# Changing a minibinder against a II/X family replication protein

The surface this binder covers is made of a pair of strands joined by a short loop, together with neighbouring helices. The strands offer small polar side chains, the loop a proline and a lysine, and the helices a spread of lysines and arginines. It belongs to a phage/plasmid replication protein of the II/X family from Gammaproteobacteria, and the sequence here may be just one domain.

Target sequence: ELELYNDSKIKQLLRDAYSTMTPKGNISYAKADRLFRFYMTLCDRGYQELKAHSSKATLHRNMRDLMAIGFSKADLQNLSEGERMPLAQVLNFSVA

Starting binder, 81 residues long: MTKAELLDDFLKEYESYKREVESYGNEEMLSLMMSEFEKVMREVRENDLSFEELAPLLDRFLDFAENVLAEAKEDAAEANQ

A model of the two together, with the target as the first chain:
């Protein structure tokens, strides 16, 4: 339950940060949702497993975009299978 | 990572987005994506961009392409109502 609540908060944080506009003027969360799936995959499999199975460009781009909203690079790279980031660290960065 | 690796990944990602938009049969969105791709490639061919100039240019296009695909999906979903 706590992890599902934290995941929901992170999804909303990403949507707030990465909403965009489609060509016809509709709000799009496609980028945010892709980054959330990347975050969930990272948490489920760990950084080393994801690094081994992702292109360098895709990994670099997604890591950069997560770090831009408050994720620590070191914490993301040190995630093990089944771990979650400390939510307070991310929420505090984004409120500021 | 080199500029060549970045560009190779970009071209693969573009082809993937293009094929998905084609699968929805949305000619307006496909034409829009292809037109913007041509503008980006002209910029790349006509300039000797540094990595720091190239990466954000390609990233902006990939974000745009993702939104074009999102539009095509929405149009298809509404047509099925």

All structures and binding outcomes here are computed rather than measured.

The binder has three helices. Helix 1 meets the target around S55, K56 and A57, and helix 2 reaches the target loop at P23 and K24. Helix 3 runs from target R61 and R64, past K31 and R34, to the strands. Each step makes one change to the best design so far and is compared with it.

## Step 1: A55->E

A55->E, in binder helix 3, brings a predicted gain. Alanine has no lasting contact with the target, whereas the longer, negatively charged glutamate forms a hydrogen bond to target H60 and a salt bridge with R64. Binder D59 stops resting against target R61, but the new interactions apparently outweigh that. E55 is carried forward.

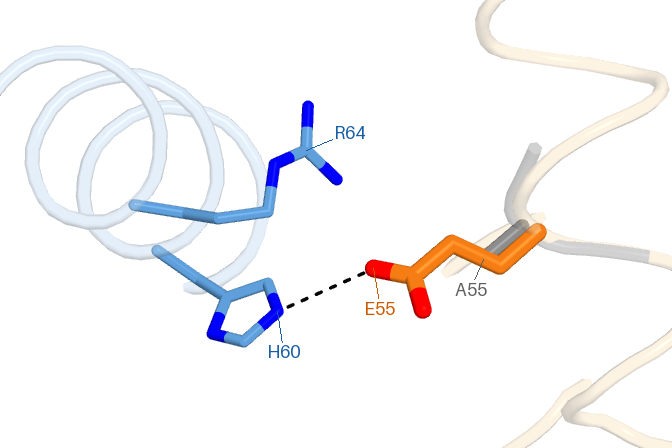
A55->E beside target H60 and R64, with the old side chain in gray, the new one in orange and target residues in blue. The close-ups each come from a single predicted structure, whose polar contacts are dashed; the text goes by what most predictions agree on, which may be fewer bonds.

## Step 2: N67->P

N67->P, further along helix 3, gives a large predicted loss. Asparagine hydrogen-bonds to T20 and S28 on the target's strands, while proline only lies against target T22. The salt bridge from binder E28 to target K24 also disappears, as does the hydrogen bond from binder E71 to target N26. Proline has neither a polar side chain nor a backbone NH, so it may disturb the helix as well as the local contacts.

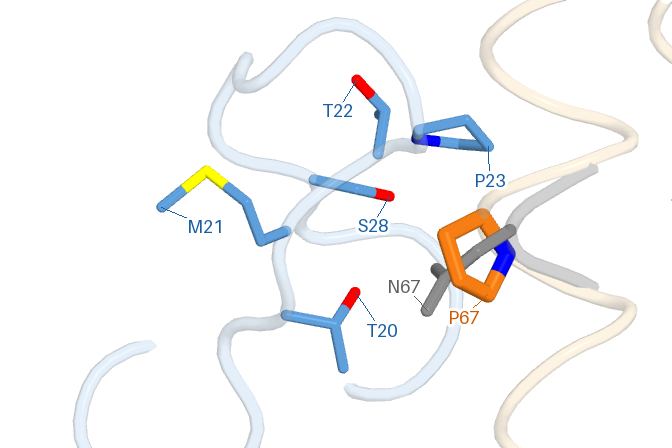
N67->P with target T20, T22 and S28.

## Step 3: L32->N

With L32->N in helix 2, the design underperforms in silico. Leucine sits against the ring of target P23, and asparagine finds no consistent partner. A nonpolar side chain probably suits that hydrocarbon ring better than an amide does. L32 stays.

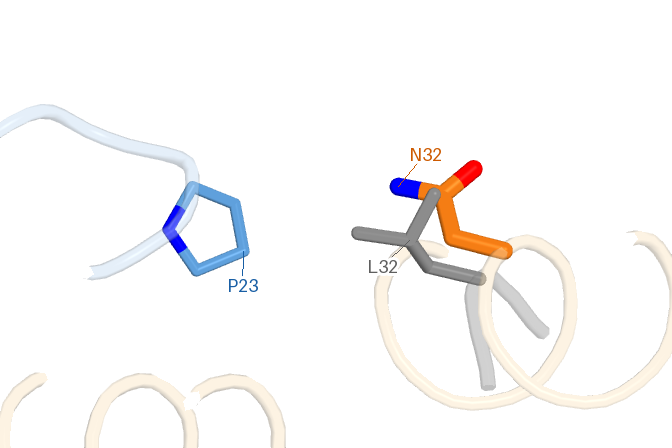
L32->N next to target P23.

## Step 4: D59->Q

A predicted loss follows D59->Q in helix 3. Aspartate forms salt bridges with target R61 and R64; neutral glutamine leans on R61 but cannot pair with either charge. Binder E13 also loses its hydrogen bond to target T58. The negative charge seems to be what these arginines reward, and D59 is retained.

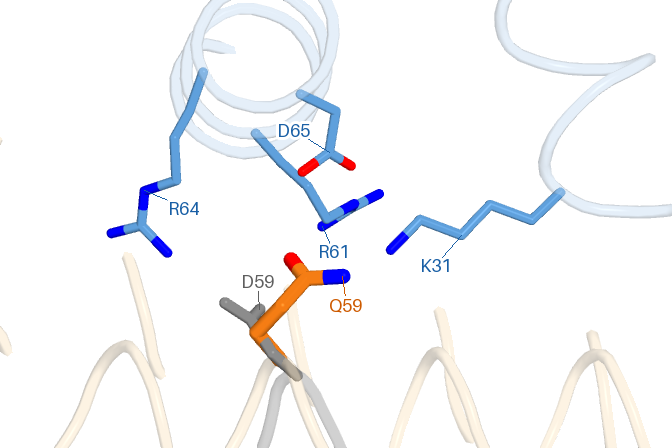
D59->Q among target K31, R61, R64 and D65.

## Step 5: N67->Y

The N67->Y variant underperforms in silico by a wide margin. Tyrosine lies across target T20, S28 and K31 without reproducing asparagine's hydrogen bonds to T20 and S28. A bulky aromatic ring is probably a poor match for these small polar side chains, even though it can make contact with them.

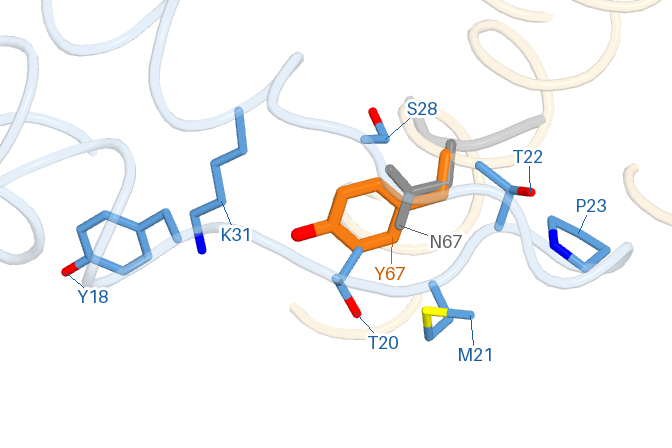
N67->Y near target T20, S28 and K31.

## Step 6: N67->V

N67->V produces a large predicted loss. Valine rests on target T20 and T22, with no side-chain hydrogen bonds. Binder E71 loses its hydrogen bonds to target N26 and the K24 backbone, and binder E28 loses its salt bridge with K24. New contacts, binder D59 against target R61 and a salt bridge from binder D63 to target R34, do not compensate. Valine is nonpolar and branches close to the backbone, which may unsettle how this end of helix 3 sits. The binder keeps N67.

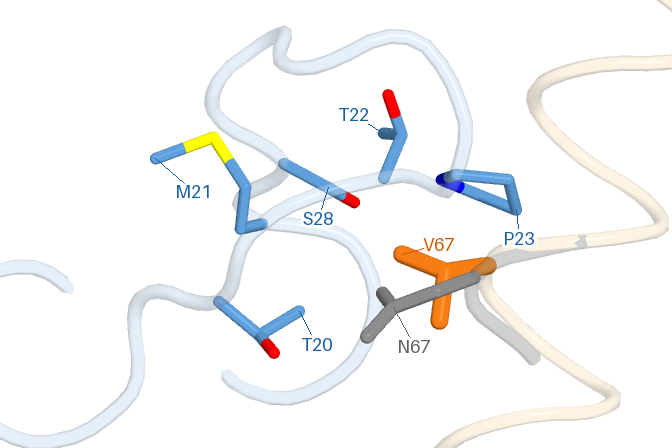
N67->V shown with target T20, T22 and S28.

## Step 7: E28->Q

E28->Q, in helix 2, leaves the prediction essentially level. The salt bridge with target K24 fades to a glancing contact, while binder D9 gains a hydrogen bond to target T58 and binder N67 settles against target M21. Either these offset the lost bridge or the bridge contributes little. The change is not adopted.

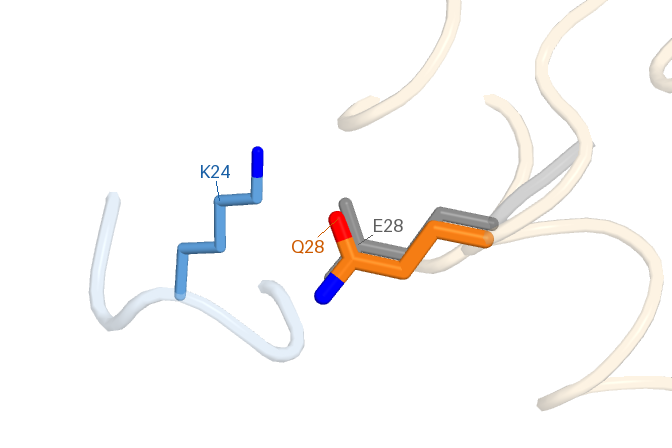
E28->Q beside target K24.

## Step 8: E71->H

E71->H, in helix 3, underperforms heavily in silico. Glutamate hydrogen-bonds to target T22, N26 and the backbone of K24. Histidine keeps the backbone bond and lies against target T22, P23 and K24, but gives up the bonds to T22 and N26. Binder E74 picks up a hydrogen bond to N26 without rescuing the design. A flexible carboxylate probably satisfies the donors around this turn in a way that a rigid ring cannot, and E71 stays.

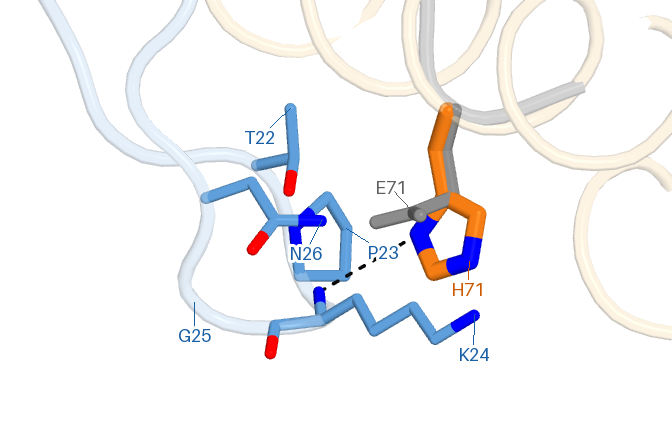
E71->H against the target stretch from T22 to N26.

## Step 9: E5->I

Neither a predicted gain nor a loss comes from E5->I in helix 1. Glutamate's salt bridge with target K56 goes, isoleucine makes no regular contact in its place, and binder E13 loses its hydrogen bond to target T58. Charged groups must shed water to pair up, which may explain why this bridge appears to be worth little. E5 remains.

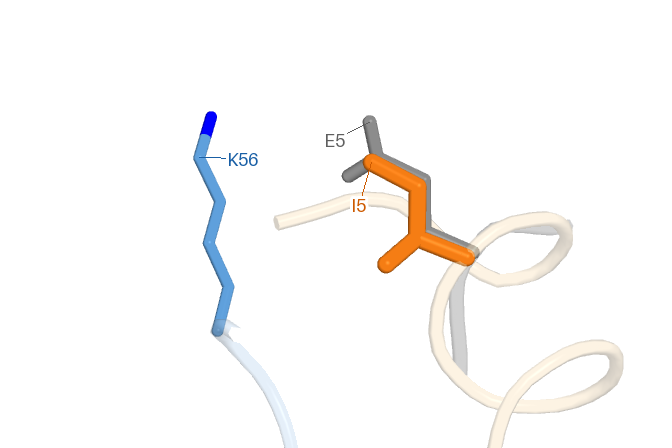
E5->I next to target K56.

## Step 10: R45->E

R45->E, in helix 2, performs about as well in silico as the best design so far. Neither side chain holds a contact with the target. Making the binder more negative does not appear to help when the new charge has no partner, so R45 is left in place.

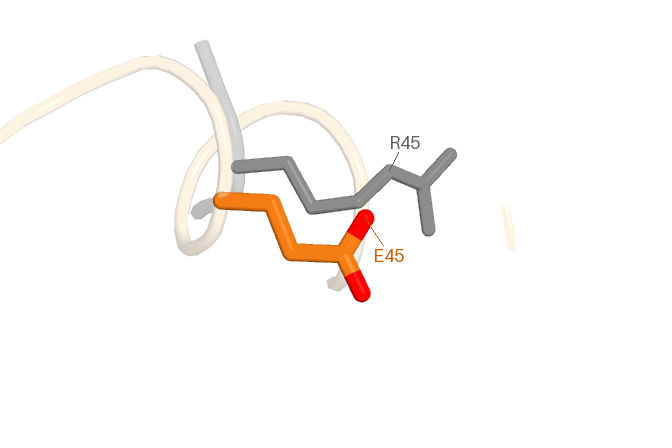
R45->E, with no target residue near enough to be drawn.

## Step 11: E74->I

E74->I, late in helix 3, outperforms the best design so far in silico. Glutamate only grazes target N26, whereas isoleucine fits against it. Elsewhere, binder D9 gains a hydrogen bond to target T58, binder D59 rests on target R61 again, and binder N67 meets target M21. The nonpolar side chain may seat the helix more snugly on the strands, though the direct contact cannot be separated from these wider shifts. I74 is carried forward alongside E55.

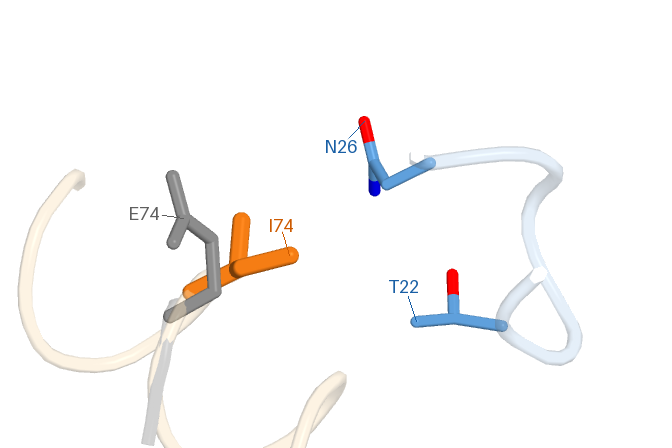
E74->I with target T22 and N26.

## Step 12: E66->K

Reversing a charge in the middle of helix 3, E66->K causes a large predicted loss. Glutamate lies against target A30, K31 and R34 and forms a salt bridge with R34. The lysine variant cannot be placed reliably on the target, so its contacts are unknown. Repulsion from target K31 and R34 is a plausible cause. E66 is kept.

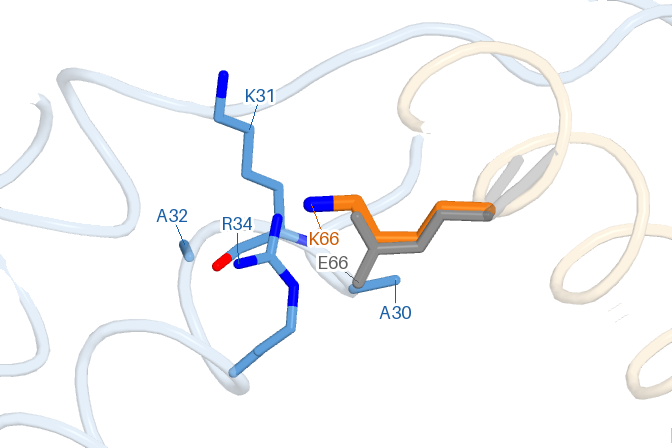
E66->K, with the variant laid onto the earlier design's pose, near target A30, K31 and R34.

## Step 13: E13->L

The prediction hardly moves with E13->L in helix 1. Glutamate makes a hydrogen bond to target T58 and a salt bridge with R61, and leucine merely brushes both. Binder D9 engages the same target residues in the best design so far, which may make E13 dispensable. With nothing gained, the change is set aside.

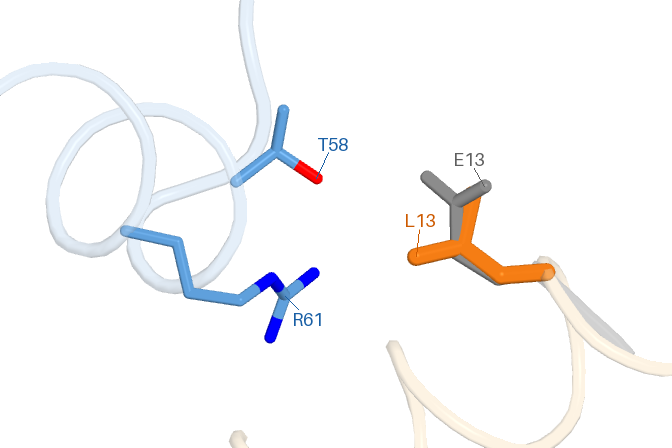
E13->L beside target T58 and R61.

## Step 14: M29->L

M29->L, in helix 2, is roughly neutral in silico. Methionine skims target P23 and K24, and leucine has no persistent contact. Also lost are the hydrogen bond from binder D9 to target T58, the salt bridge from binder E28 to target K24, and the contact of binder N67 with target M21. These losses do not explain a level outcome, unless they matter little. M29 stays.

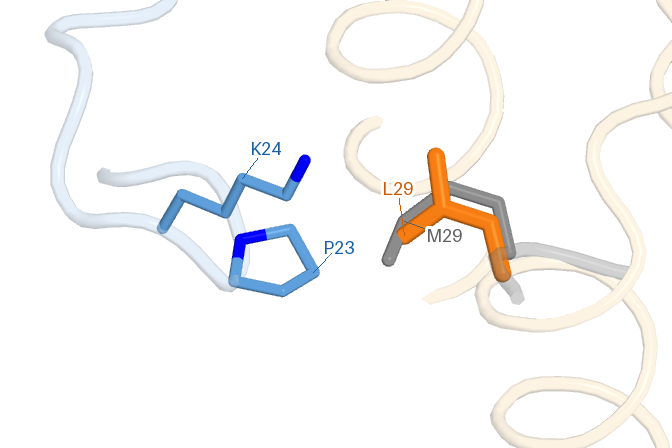
M29->L near target P23 and K24.

## Step 15: E28->Q

Made again, now with I74 present, E28->Q yields no clear predicted gain or loss. Glutamine once more trades the salt bridge with target K24 for a faint contact, this time with nothing gained elsewhere. That supports the second reading of step 7, that the bridge contributes little. E28 is retained.

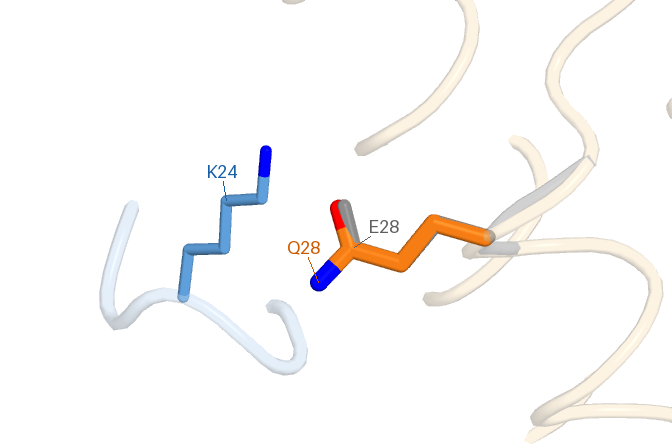
E28->Q and target K24.

## Step 16: N67->Q

N67->Q comes out about even in silico. In the best design so far, asparagine hydrogen-bonds to target T20, S28 and the backbone of M21, and also rests against M21. Glutamine, one carbon longer, simply lies on T20. Missing hydrogen bonds alone are therefore unlikely to explain the results with proline, tyrosine and valine, although those were tried before I74 arrived. Glutamine may be tolerated because it is polar, flexible and comfortable in a helix. It is not carried forward.

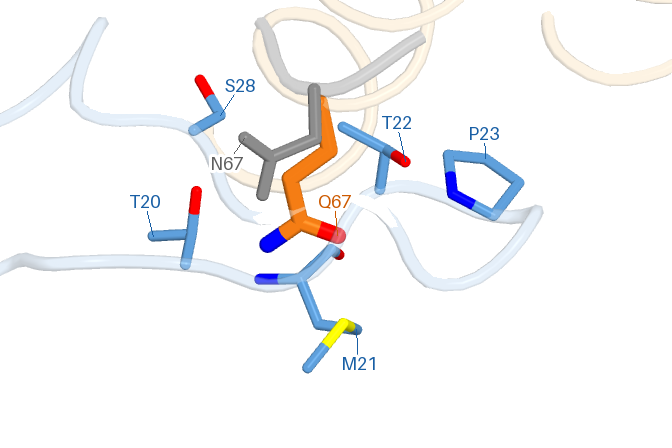
N67->Q with target T20, M21 and S28.

## Step 17: E28->M

E28->M makes little difference to the prediction. Methionine, like glutamine, only brushes target K24 where glutamate forms a salt bridge. Acidic, neutral polar and nonpolar side chains all fare alike here, which suggests a permissive position. The design keeps E28.

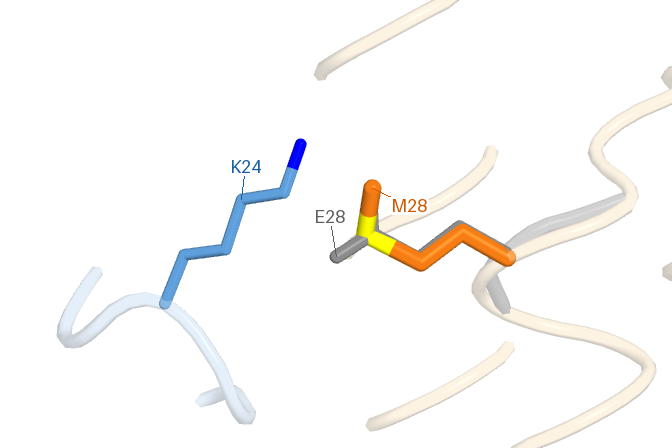
E28->M alongside target K24.

## Step 18: L62->R

L62->R, in helix 3, results in a large predicted loss. Leucine has only marginal contact with target R61, but arginine presses against it and brings like charges together. Binder D9 and E13 lose their hydrogen bonds to target T58, and binder E66 loses contact with target A30. Repulsion probably disturbs the surrounding interface, so even a lightly engaged position can be costly to change. L62 stays.

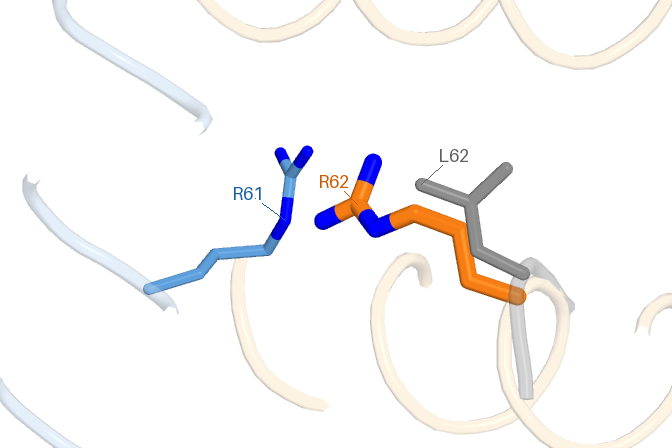
L62->R next to target R61.

## Step 19: N67->D

With N67->D, the design roughly matches the best design so far in silico. Aspartate has nearly the shape of asparagine and keeps the hydrogen bonds to target T20 and S28, although the contacts with M21 go. This fits the inference that the site accepts polar, non-aromatic side chains resembling asparagine. The change is not kept.

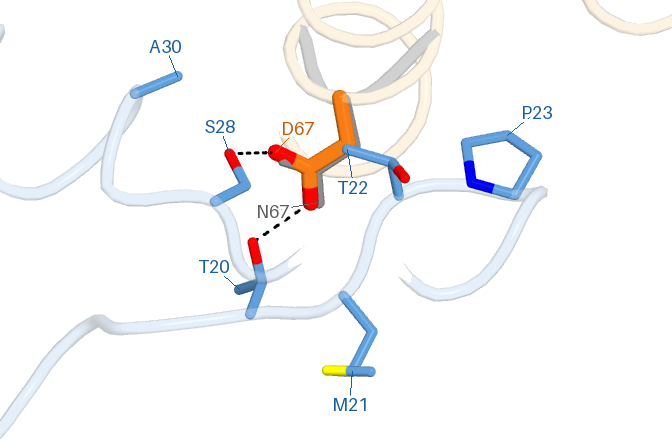
N67->D among target T20, M21, S28 and A30.

## The final design: A55->E + E74->I

The best design overall carries A55->E + E74->I, and it far outperforms the starting binder in silico.

Final sequence: MTKAELLDDFLKEYESYKREVESYGNEEMLSLMMSEFEKVMREVRENDLSFEELEPLLDRFLDFAENVLAEAKIDAAEANQ

Its interface is predicted with confidence. The changes lie toward opposite ends of helix 3, and each creates a contact where the original side chain had little or none.

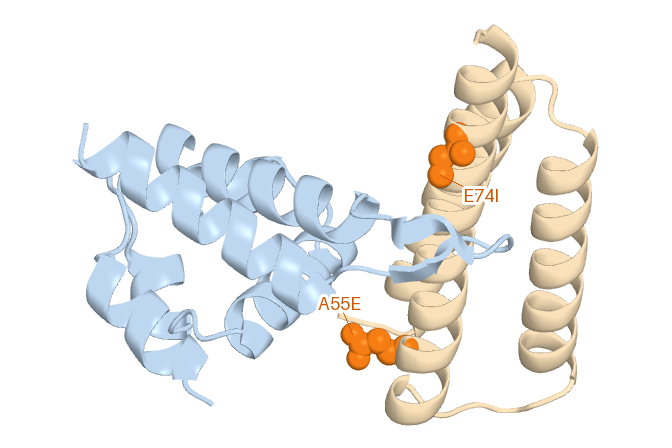
The whole final complex, with the target in pale blue, the binder in pale orange and the side chains from A55->E + E74->I as orange spheres.

## What this target wants from a binder

The predictions favor an interface carried by helix 3, with acidic side chains placed directly opposite the target's basic helices. Binder E55 meets target H60 and R64, binder D59 meets target R61 and R64, and binder E66 pairs with target R34. Binder D63 and D75 add salt bridges to target K31 and K24 respectively, though their worth is untested.

At the target's strands and loop, the predictions favor a closer match of shape and polarity. Binder position 71 does much better with glutamate than histidine, and position 67 takes asparagine, aspartate or glutamine. Nonpolar side chains suit the flanking sites, with binder L32 on target P23 and binder I74 on target N26. Binder positions 5, 13, 28, 29 and 45 tolerate the changes tried, even where a modelled salt bridge is lost.

The changes to avoid, by these predictions, are a positive charge at binder position 62 or 66, proline, tyrosine or valine at 67, and histidine at 71. Neutralizing binder D59 or making L32 polar also appears to carry a cost, though a smaller one.